The target is the DUF6966 domain-containing protein from Pseudomonas: MTFDVENSRAIRDVASQMIILLIDGGAGEWGRTLVLQVRNLDSDPESVASNILSMYSGMGSLNDVVLSKDGKILKKENDNLDDLRERLYQLCL
The starting binder is a nanobody, numbered straight along the chain shown: EVQLVESGGGLVQTGDSLRLSCAASGSISRLFYSAWFRQAPGKQRELVARVWFGNNTYYADFAKVRFTISRDTAKQTVYLQMSSLRPEDTAVYYCAVRVRGQLYWGQGTQVTVSS

Modelled complex:
Amino acid sequence: MTFDVENSRAIRDVASQMIILLIDGGAGEWGRTLVLQVRNLDSDPESVASNILSMYSGMGSLNDVVLSKDGKILKKENDNLDDLRERLYQLCL
Amino acid sequence: EVQLVESGGGLVQTGDSLRLSCAASGSISRLFYSAWFRQAPGKQRELVARVWFGNNTYYADFAKVRFTISRDTAKQTVYLQMSSLRPEDTAVYYCAVRVRGQLYWGQGTQVTVSS
């Protein structure tokens, strides 16, 4: 895994958008987890990337998150989250 | 909306292999999450395997060694390769996908493994 300034900037941008969706969509615990990773991105980008990748593994992982509000599935937001999850995964490989 | 059609089931003997296919169609931009479940007569439906984007996978314990989930995103198709089949694998196998937060199911394909 190779990190430079532009890769770190892309990770921060994508993760920041995901954080907003996660908090607004009832998955605030995942949002807070990403905030902690983004906070460490400048000082330890390889560790952050590894930690983020580990969030995609297993039952109940980031991959299982479905955004909802007031008992209703947020279709557009989930579509956006799917795009962002894909991009974040690729950036951290 | 989204339609799923499973195929590839049938009657086989212990030790045989089968490849199940699930073709997805309709309002789908991508197959971010796909899974296979199975249900034997009188039992609860149980997860066999999941695949997420990037080919990140998860398998139930009984499937970890003998089964492989995969997908072809260009064809919007998910597969389950089953090897070393046993009579206890006899079940209806269902494919499932999540699109825009909603989970969709196929009608199922019967797999019967004779001793």
């Amino acid at each position: 895994m190779t990190f430079d300034v532009e890769n770190s900037r892309a990770i921060r941008d994508v993760a920041s958008q995901m954080i907003i969706l996660l908090i607004d969509g009832g998955a605030g615990e995942w949002g807070r987890t990403l905030v902690l990773q983004v906070r460490n991105l400048d000082s330890d980008p390889e560790s952050v990337a590894s930690n983020i990748l580990s969030m995609y593994s297993g039952m109940g992982s980031l991959n299982d998150v479905v955004l909802s509000k007031d008992g209703k599935i947020l279709k557009k937001e989930n579509d956006n989250l799917d795009d962002l999850r894909e991009r974040l995964y690729q950036l951290c490989l | 909306e989204v339609q799923l059609v499973e195929s590839g089931g049938g009657l086989v003997q212990t030790g045989d292999s089968l490849r199940l296919s699930c073709a997805a169609s309709g309002s789908i931009s991508r197959l971010f999450y796909s899974a296979w479940f199975r249900q034997a007569p009188g039992k609860q439906r149980e997860l066999v395997a999941r695949v997420w984007f990037g080919n990140n996978t998860y398998y139930a314990d009984f499937a970890k060694v003998r089964f492989t989930i995969s997908r072809d995103t260009a064809k919007q198709t998910v597969y389950l390769q089953m090897s070393s089949l046993r009579p206890e694998d006899t079940a209806v196998y269902y494919c499932a996908v999540r699109v825009r937060g909603q989970l969709y199911w196929g009608q199922g394909t019967q797999v019967t493994v004779s001793s």

Nothing here has been tested at the bench: the structures and the effects on binding alike are a model's predictions.

How would you rate R50P + G54R, two mutations in the binder's CDR2, as a modification to its binding? Harmful, most likely, by the model's reckoning, so the starting design stays the incumbent. In the incumbent, R50 forms a salt bridge with the target's D64 and rests against its M59, while G54 only grazes the target's Y89. The double variant yields no pose reliable enough to read new contacts from. Proline has no charge to offer D64, which may be part of the loss, but the two mutations are never separated.

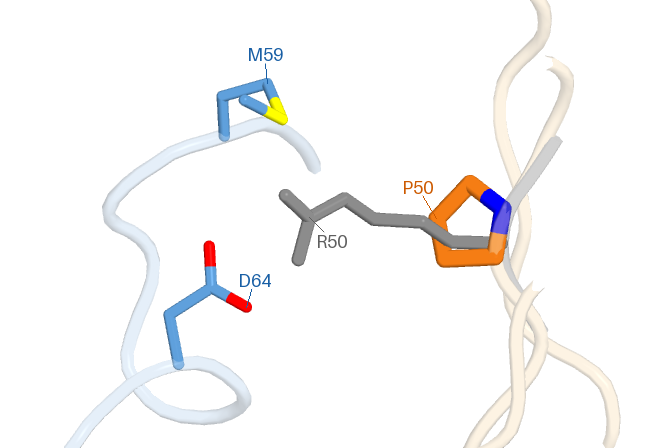
Close-up of R50P laid onto the earlier design's pose, with the old side chain in gray, the new one in orange and the target's M59 and D64 in blue. The close-ups each come from a single predicted structure, whose polar contacts are dashed; a bond that most other predictions lack is treated as absent in the text.

If the F53R variant were made, also in CDR2, would it lose grip on the target? Yes, its grip is predicted to loosen, and the incumbent stands. F53 lies against the target's E86. An arginine there ought to suit an acidic neighbour, yet the model cannot settle on a trustworthy pose for R53, so the contacts leave the result unexplained.

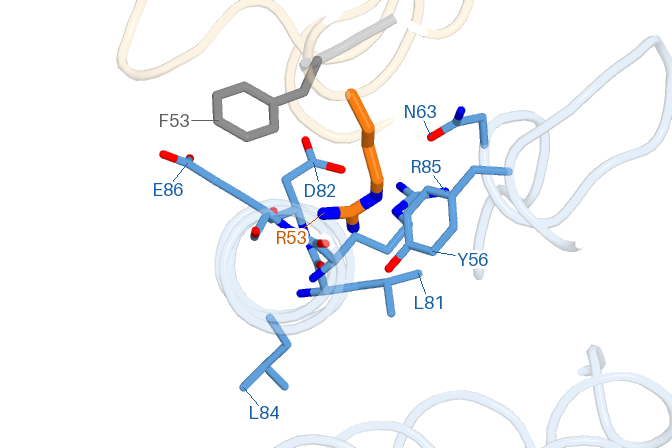
Close-up of F53R laid onto the earlier design's pose, with the target's N63, D82, R85 and E86 among the residues drawn.

What is the effect of R30Y, in the binder's CDR1, on binding to the target? Unfavourable: binding is predicted to suffer, and the incumbent is kept. R30 sits among acids, with salt bridges to the target's D83 and E86. No dependable pose emerges for Y30, but tyrosine is uncharged and cannot replace those salt bridges, which is a likely reason for the drop.

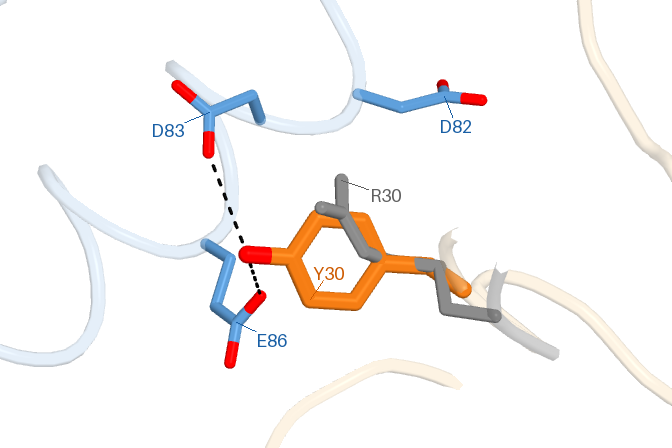
Close-up of R30Y, with the target's D82, D83 and E86.

Would you classify the effect of R98K, in CDR3, on binding as increased, decreased or unchanged? Decreased, the model predicts, so the incumbent does not change. R98 lies against the target's V66, and the model has no firm placement for K98. Lysine keeps the positive charge, so charge alone does not seem to be what counts here. The contacts say no more than that.

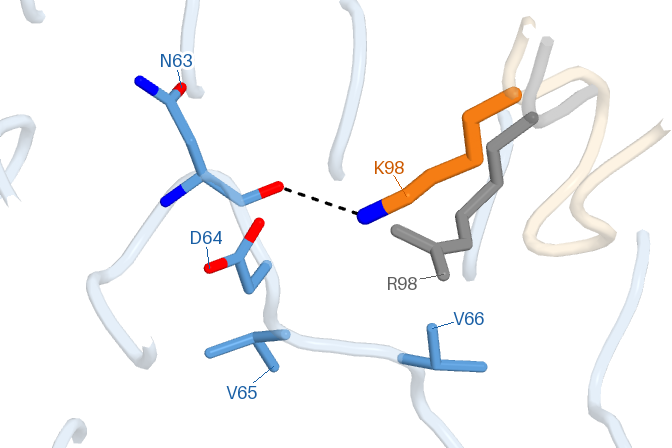
Close-up of R98K, with the target's N63, D64, V65 and V66.

How does N56T, in CDR2, rate as a modification to the binder's binding? Neutral, most likely, on the model's estimate, and the incumbent stays in place. N56 touches the target's Y56, N63 and Y89 only lightly. T56 is just as light a presence, near Y56, S57 and Y89. One small polar side chain replaces another where little contact is at stake, which probably explains the tie.

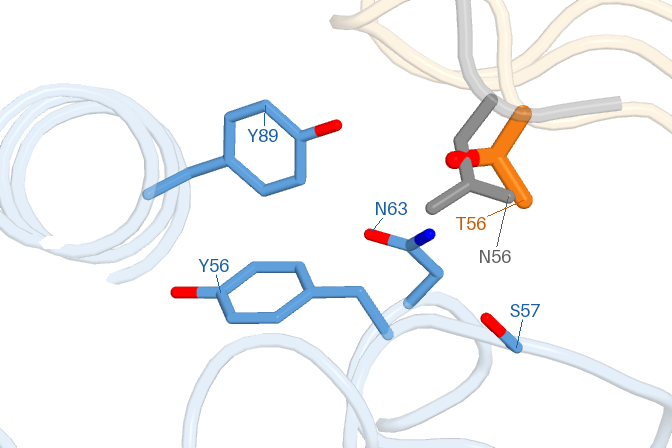
Close-up of N56T, with the target's Y56, S57, N63 and Y89.

Suppose F53V were made: would the binder lose grip on the target? No, its grip is predicted to stay the same, and the incumbent carries on. V53 still rests against the target's E86, as F53 does. Nearby, the binder's W52 gains a hydrogen bond to the target's N63, while F32 loses its contact with R85. Keeping the E86 contact with a smaller nonpolar side chain seems to be enough here.

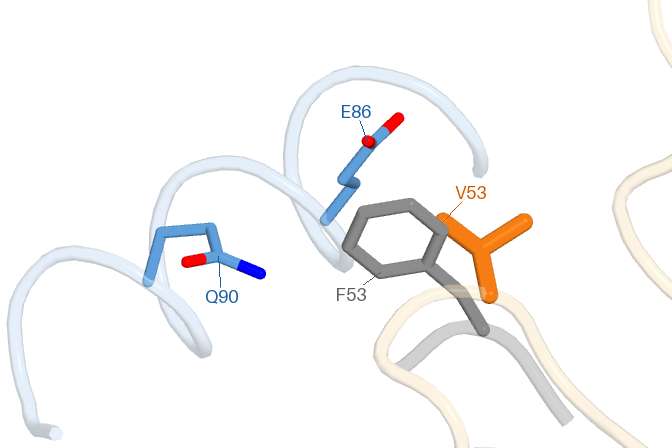
Close-up of F53V, with the target's E86 and Q90.

And F53K, at the same position: how would you characterise its effect on binding? Unfavourable: binding is predicted to suffer, and the incumbent remains. F53's contact with the target's E86 is known, but K53 gets no pose worth trusting. On this background, then, both positively charged replacements are predicted to do worse than phenylalanine or valine. Opposite charge at E86 is evidently not sufficient by itself, and the contacts do not show why.

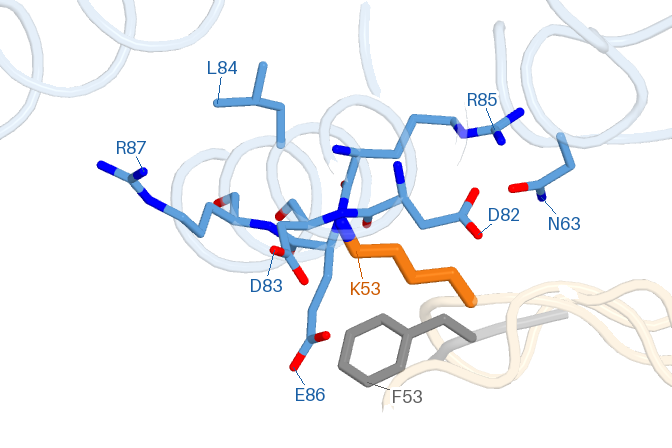
Close-up of F53K laid onto the earlier design's pose, with the target's D82, D83, R85 and E86 among the residues drawn.

Take Y33I + W52Y, one mutation in CDR1 and one in CDR2. Does binding come out increased, decreased or unchanged? Unchanged, according to the prediction, so the incumbent holds. Y33 grazes the target's D64, and I33 grazes N63 instead. W52 lies against N63 and hydrogen-bonds to its backbone; Y52 keeps the contact with N63 and hydrogen-bonds to D64. F32 loses its touch on R85. One polar contact may be standing in for another, though the pair cannot be untangled.

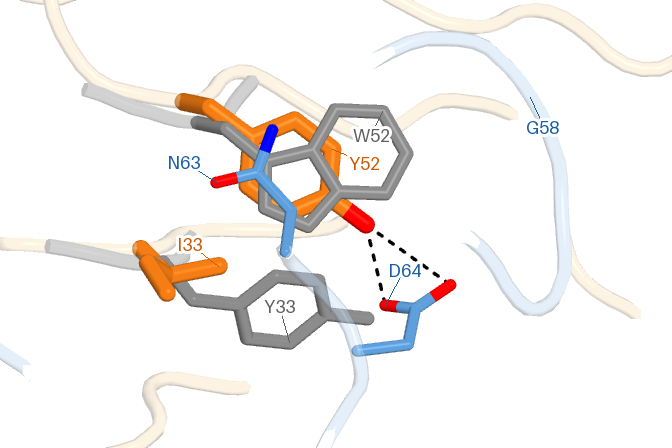
Close-up of W52Y and Y33I, with the target's G58, N63 and D64.

How would you rate R100S, in CDR3, as a modification to the binder's binding? Beneficial, most likely, and by a large predicted margin: this variant becomes the new incumbent. R100 lies against the target's K75 and D79. S100 stays beside K75 and gains a hydrogen bond to D79, while the binder's Y58 picks up a contact with the target's G58. Arginine and K75 are both positively charged, so removing that repulsion is a plausible reason for the gain.

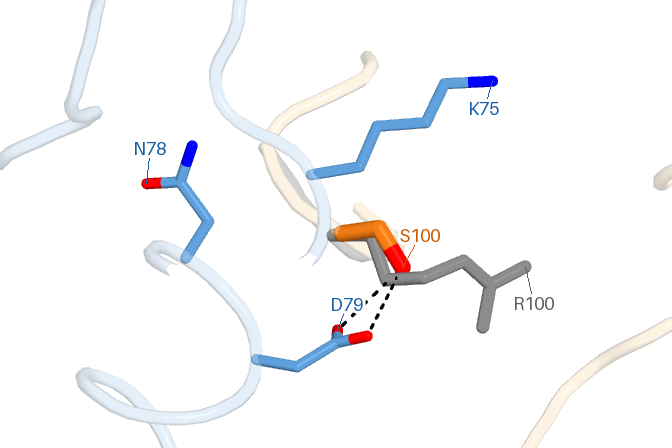
Close-up of R100S, with the target's K75, N78 and D79.

If Y58E + Q102I were made on this new incumbent, changing CDR2 and CDR3, would the binder lose grip? No, its grip is predicted to tighten, and the double variant takes over as incumbent. Y58 rests against the target's G58 and M59; E58 lies against S57 and hydrogen-bonds to the backbone of G58. Q102 only skims the target's I73, whereas I102 settles against I73 and K75. A nonpolar side chain suits I73, but the gain belongs to the pair, not to either mutation alone.

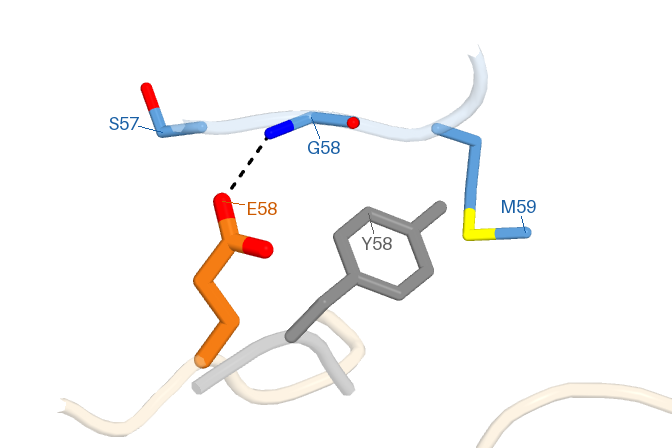
Close-up of Y58E, with the target's S57, G58 and M59.

What would W52H + G101Q, in CDR2 and CDR3, do to binding? Unfavourable: binding is predicted to suffer badly, and the incumbent stays. W52 now touches the target's Y56, N63 and Y89, and G101 skims V66, I73 and N78. Neither H52 nor Q101 is placed with any confidence. Histidine is smaller and more polar than tryptophan, and glutamine is far bulkier than glycine; either change could be to blame, and nothing here separates them.

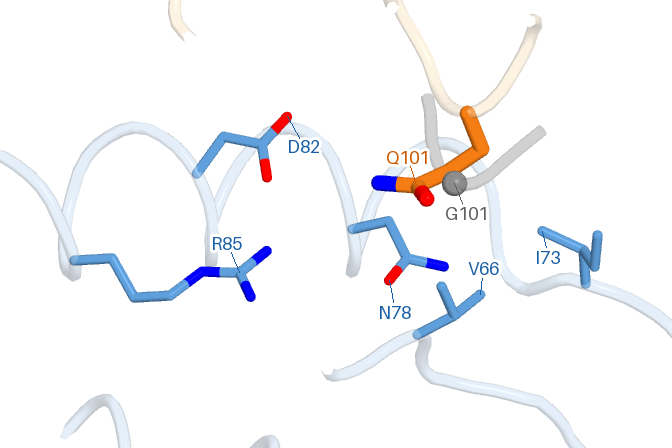
Close-up of G101Q, with the target's V66, I73, N78, D82 and R85.

Is binding increased, decreased or unchanged by W52F? Increased, the model predicts, and this variant becomes the incumbent. F52 keeps the contact with the target's N63 but gives up those with Y56 and Y89, and the binder's N56 loses its contact and hydrogen bond with Y89. The ring at 52 is still aromatic, only smaller. Fewer contacts would not by themselves suggest an improvement, so the contacts leave this gain unexplained.

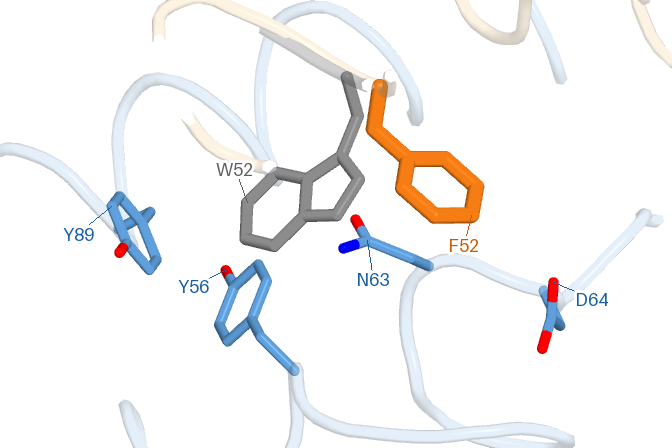
Close-up of W52F, with the target's Y56, N63, D64 and Y89.

How would you rate R50Y, in CDR2, as a modification to the binder's binding? Harmful, most likely, and heavily so in the prediction; the incumbent is unchanged. R50 has a salt bridge with the target's D64, a hydrogen bond to the backbone of G58 and a contact with M59. Y50 merely skims G58 and M59. Tyrosine carries no positive charge to pair with D64, and that is the likeliest reason.

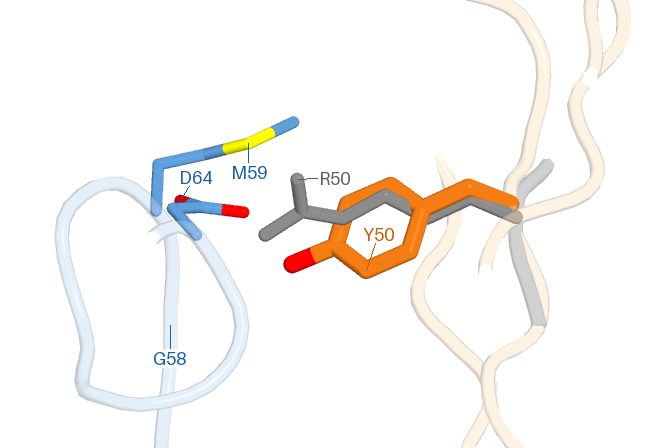
Close-up of R50Y, with the target's G58, M59 and D64.

F53R returns, now on a binder already changed at 52, 58, 100 and 102. Would this variant lose grip on the target? No, this time its grip is predicted to tighten, and it becomes the incumbent. F53 touches the target's Y56, E86 and Y89. R53 forms salt bridges with D83 and E86 and hydrogen-bonds to the backbone of D82. There is a price: R30 loses its salt bridge with E86, and R98 loses its contacts with N63 and V66. Opposite charges probably drive the gain, but only on this background; which earlier mutation makes room for it is not shown.

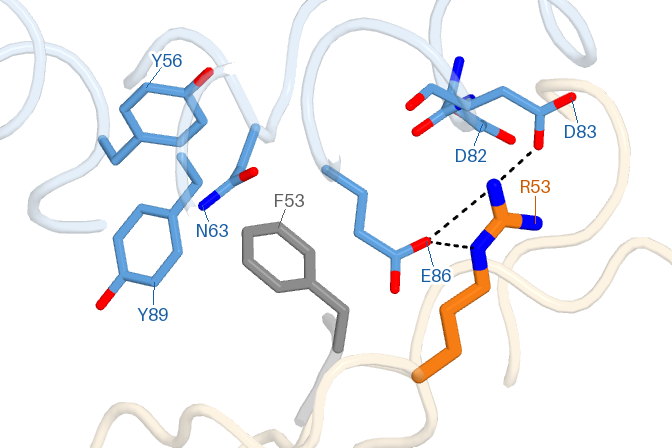
Close-up of F53R, with the target's Y56, N63, D82, D83, E86 and Y89.

What is the effect of F32A, in CDR1, on binding to the target? Unfavourable: binding is predicted to suffer, and the incumbent stays. F32 rests against the target's N63, D82 and R85, while A32 only skims D82. Alanine is probably too small to fill the space that the aromatic ring covers.

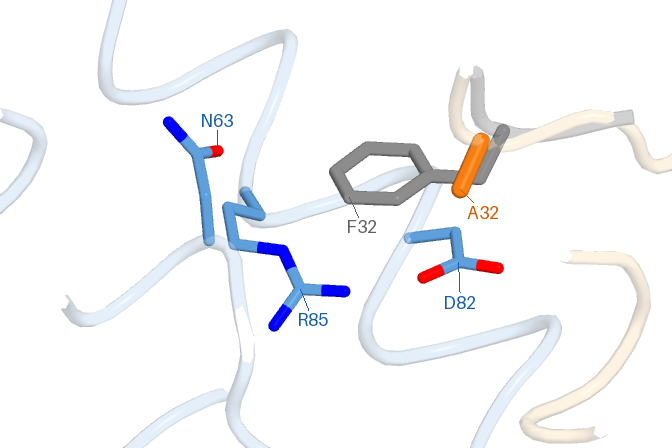
Close-up of F32A, with the target's N63, D82 and R85.

Would F52E leave binding increased, decreased or unchanged? Decreased, and by a wide predicted margin, so the incumbent stands. E52 still touches the target's N63 and even hydrogen-bonds to it, but it now sits near D64, another negative charge. Around it, F32 gives up N63 and R85 for E86, and the binder's L47 loses M59. Repulsion from D64 is a reasonable suspect.

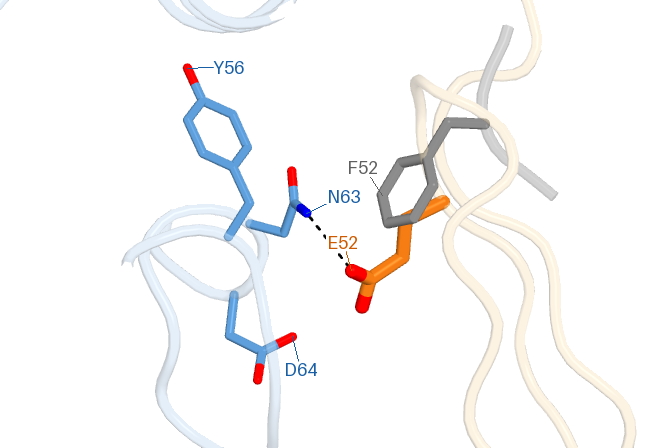
Close-up of F52E, with the target's Y56, N63 and D64.

How does R53S rate as a modification to the binder's binding? Harmful, most likely, with a large predicted loss; the incumbent is retained. R53's salt bridges with the target's D83 and E86 disappear. S53 touches Y56, E86 and Y89 and hydrogen-bonds to N63, and L47 again loses M59. Serine has no charge to answer the acids, which probably outweighs its new contacts.

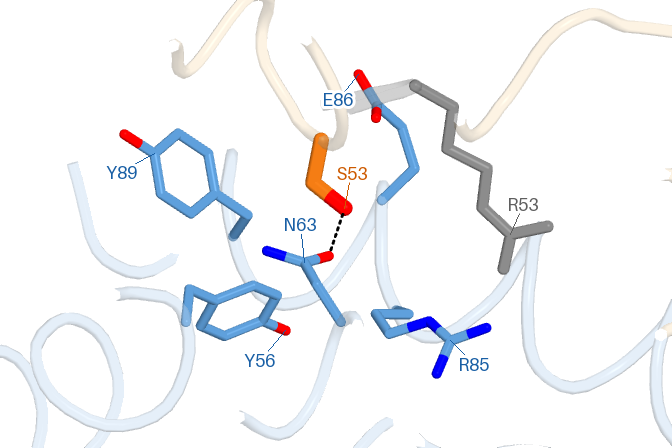
Close-up of R53S, the old binder laid onto the new pose, with the target's Y56, N63, R85, E86 and Y89.

If F32Y were made, would the binder lose grip on the target? No, its grip is predicted to stay the same, and the incumbent is kept. Y32 holds every contact F32 has with the target's N63, D82 and R85, and adds hydrogen bonds to N63 and R85. Y33 also gains one to D64. The aromatic ring seems to be what matters at 32, since the extra hydrogen bonds bring no predicted benefit.

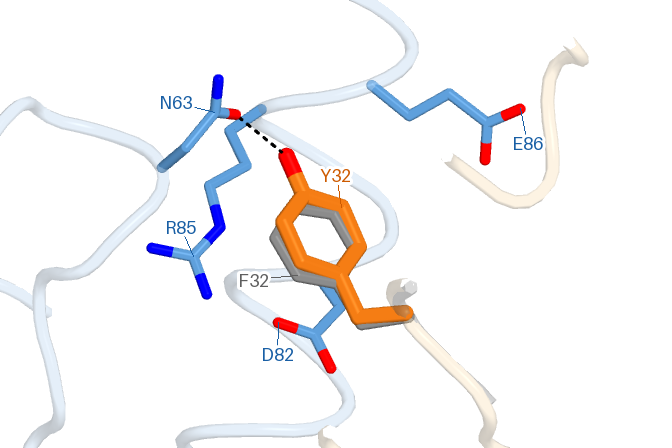
Close-up of F32Y, with the target's N63, D82, R85 and E86.

How would you characterise the effect of E58L, in CDR2, on binding? Unfavourable: a large loss is predicted, and the incumbent stays. E58 hydrogen-bonds to the backbone of the target's G58; L58 turns up against M59 instead. L47 loses its own contact with M59, and N56 loses Y89, while R98 regains V66 and N56 hydrogen-bonds to the backbone of Y56. Leucine's side chain cannot form hydrogen bonds, which likely accounts for much of the drop.

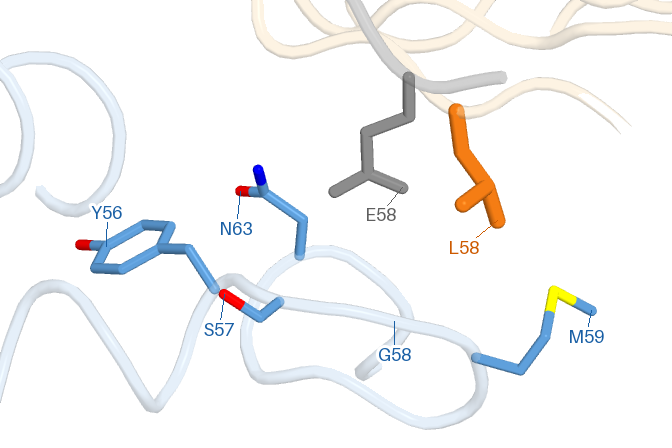
Close-up of E58L, with the target's Y56, S57, G58, M59 and N63.

The overall best is therefore the incumbent from the second F53R step, which differs from the start by W52F + F53R + Y58E + R100S + Q102I and is predicted to bind far better: EVQLVESGGGLVQTGDSLRLSCAASGSISRLFYSAWFRQAPGKQRELVARVFRGNNTEYADFAKVRFTISRDTAKQTVYLQMSSLRPEDTAVYYCAVRVSGILYWGQGTQVTVSS

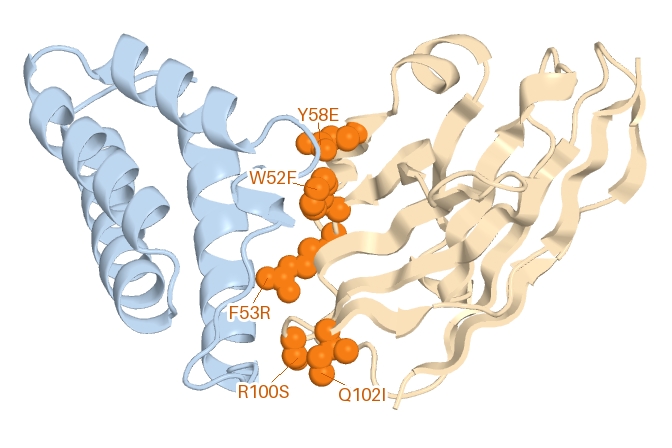
The whole final complex, with the target in pale blue, the binder in pale orange and the side chains that differ from the start as orange spheres.

What does this target want from a binder? Above all, the predictions favor positive charge facing its acids. R50 pairs with D64, and R30 with D79 and D83; tyrosine is predicted to fail at both positions. R53 pairs with D83 and E86, but its benefit depends on the background: arginine is predicted to hurt the starting design and help the later one, where serine is much worse.

Between these charges, the predictions favor aromatic rings. Position 32 accepts phenylalanine or tyrosine but not alanine. Position 52 does best with phenylalanine against N63, and a glutamate near D64 is predicted to be very costly. Near K75, a small polar serine at 100 is strongly preferred to arginine.

Other lessons carry more doubt. Glutamate at 58 and isoleucine at 102 arrive together, so their shared gain cannot be divided, although leucine at 58 is clearly disfavored afterwards. R98 is preferred to lysine in the starting design, for reasons the contacts do not reveal, and position 56 tolerates a swap between small polar side chains. What to avoid, then, is removing the arginines that face acids, placing negative charge beside D64 or an arginine beside K75, and assuming that a mutation which fails on one background must fail on another.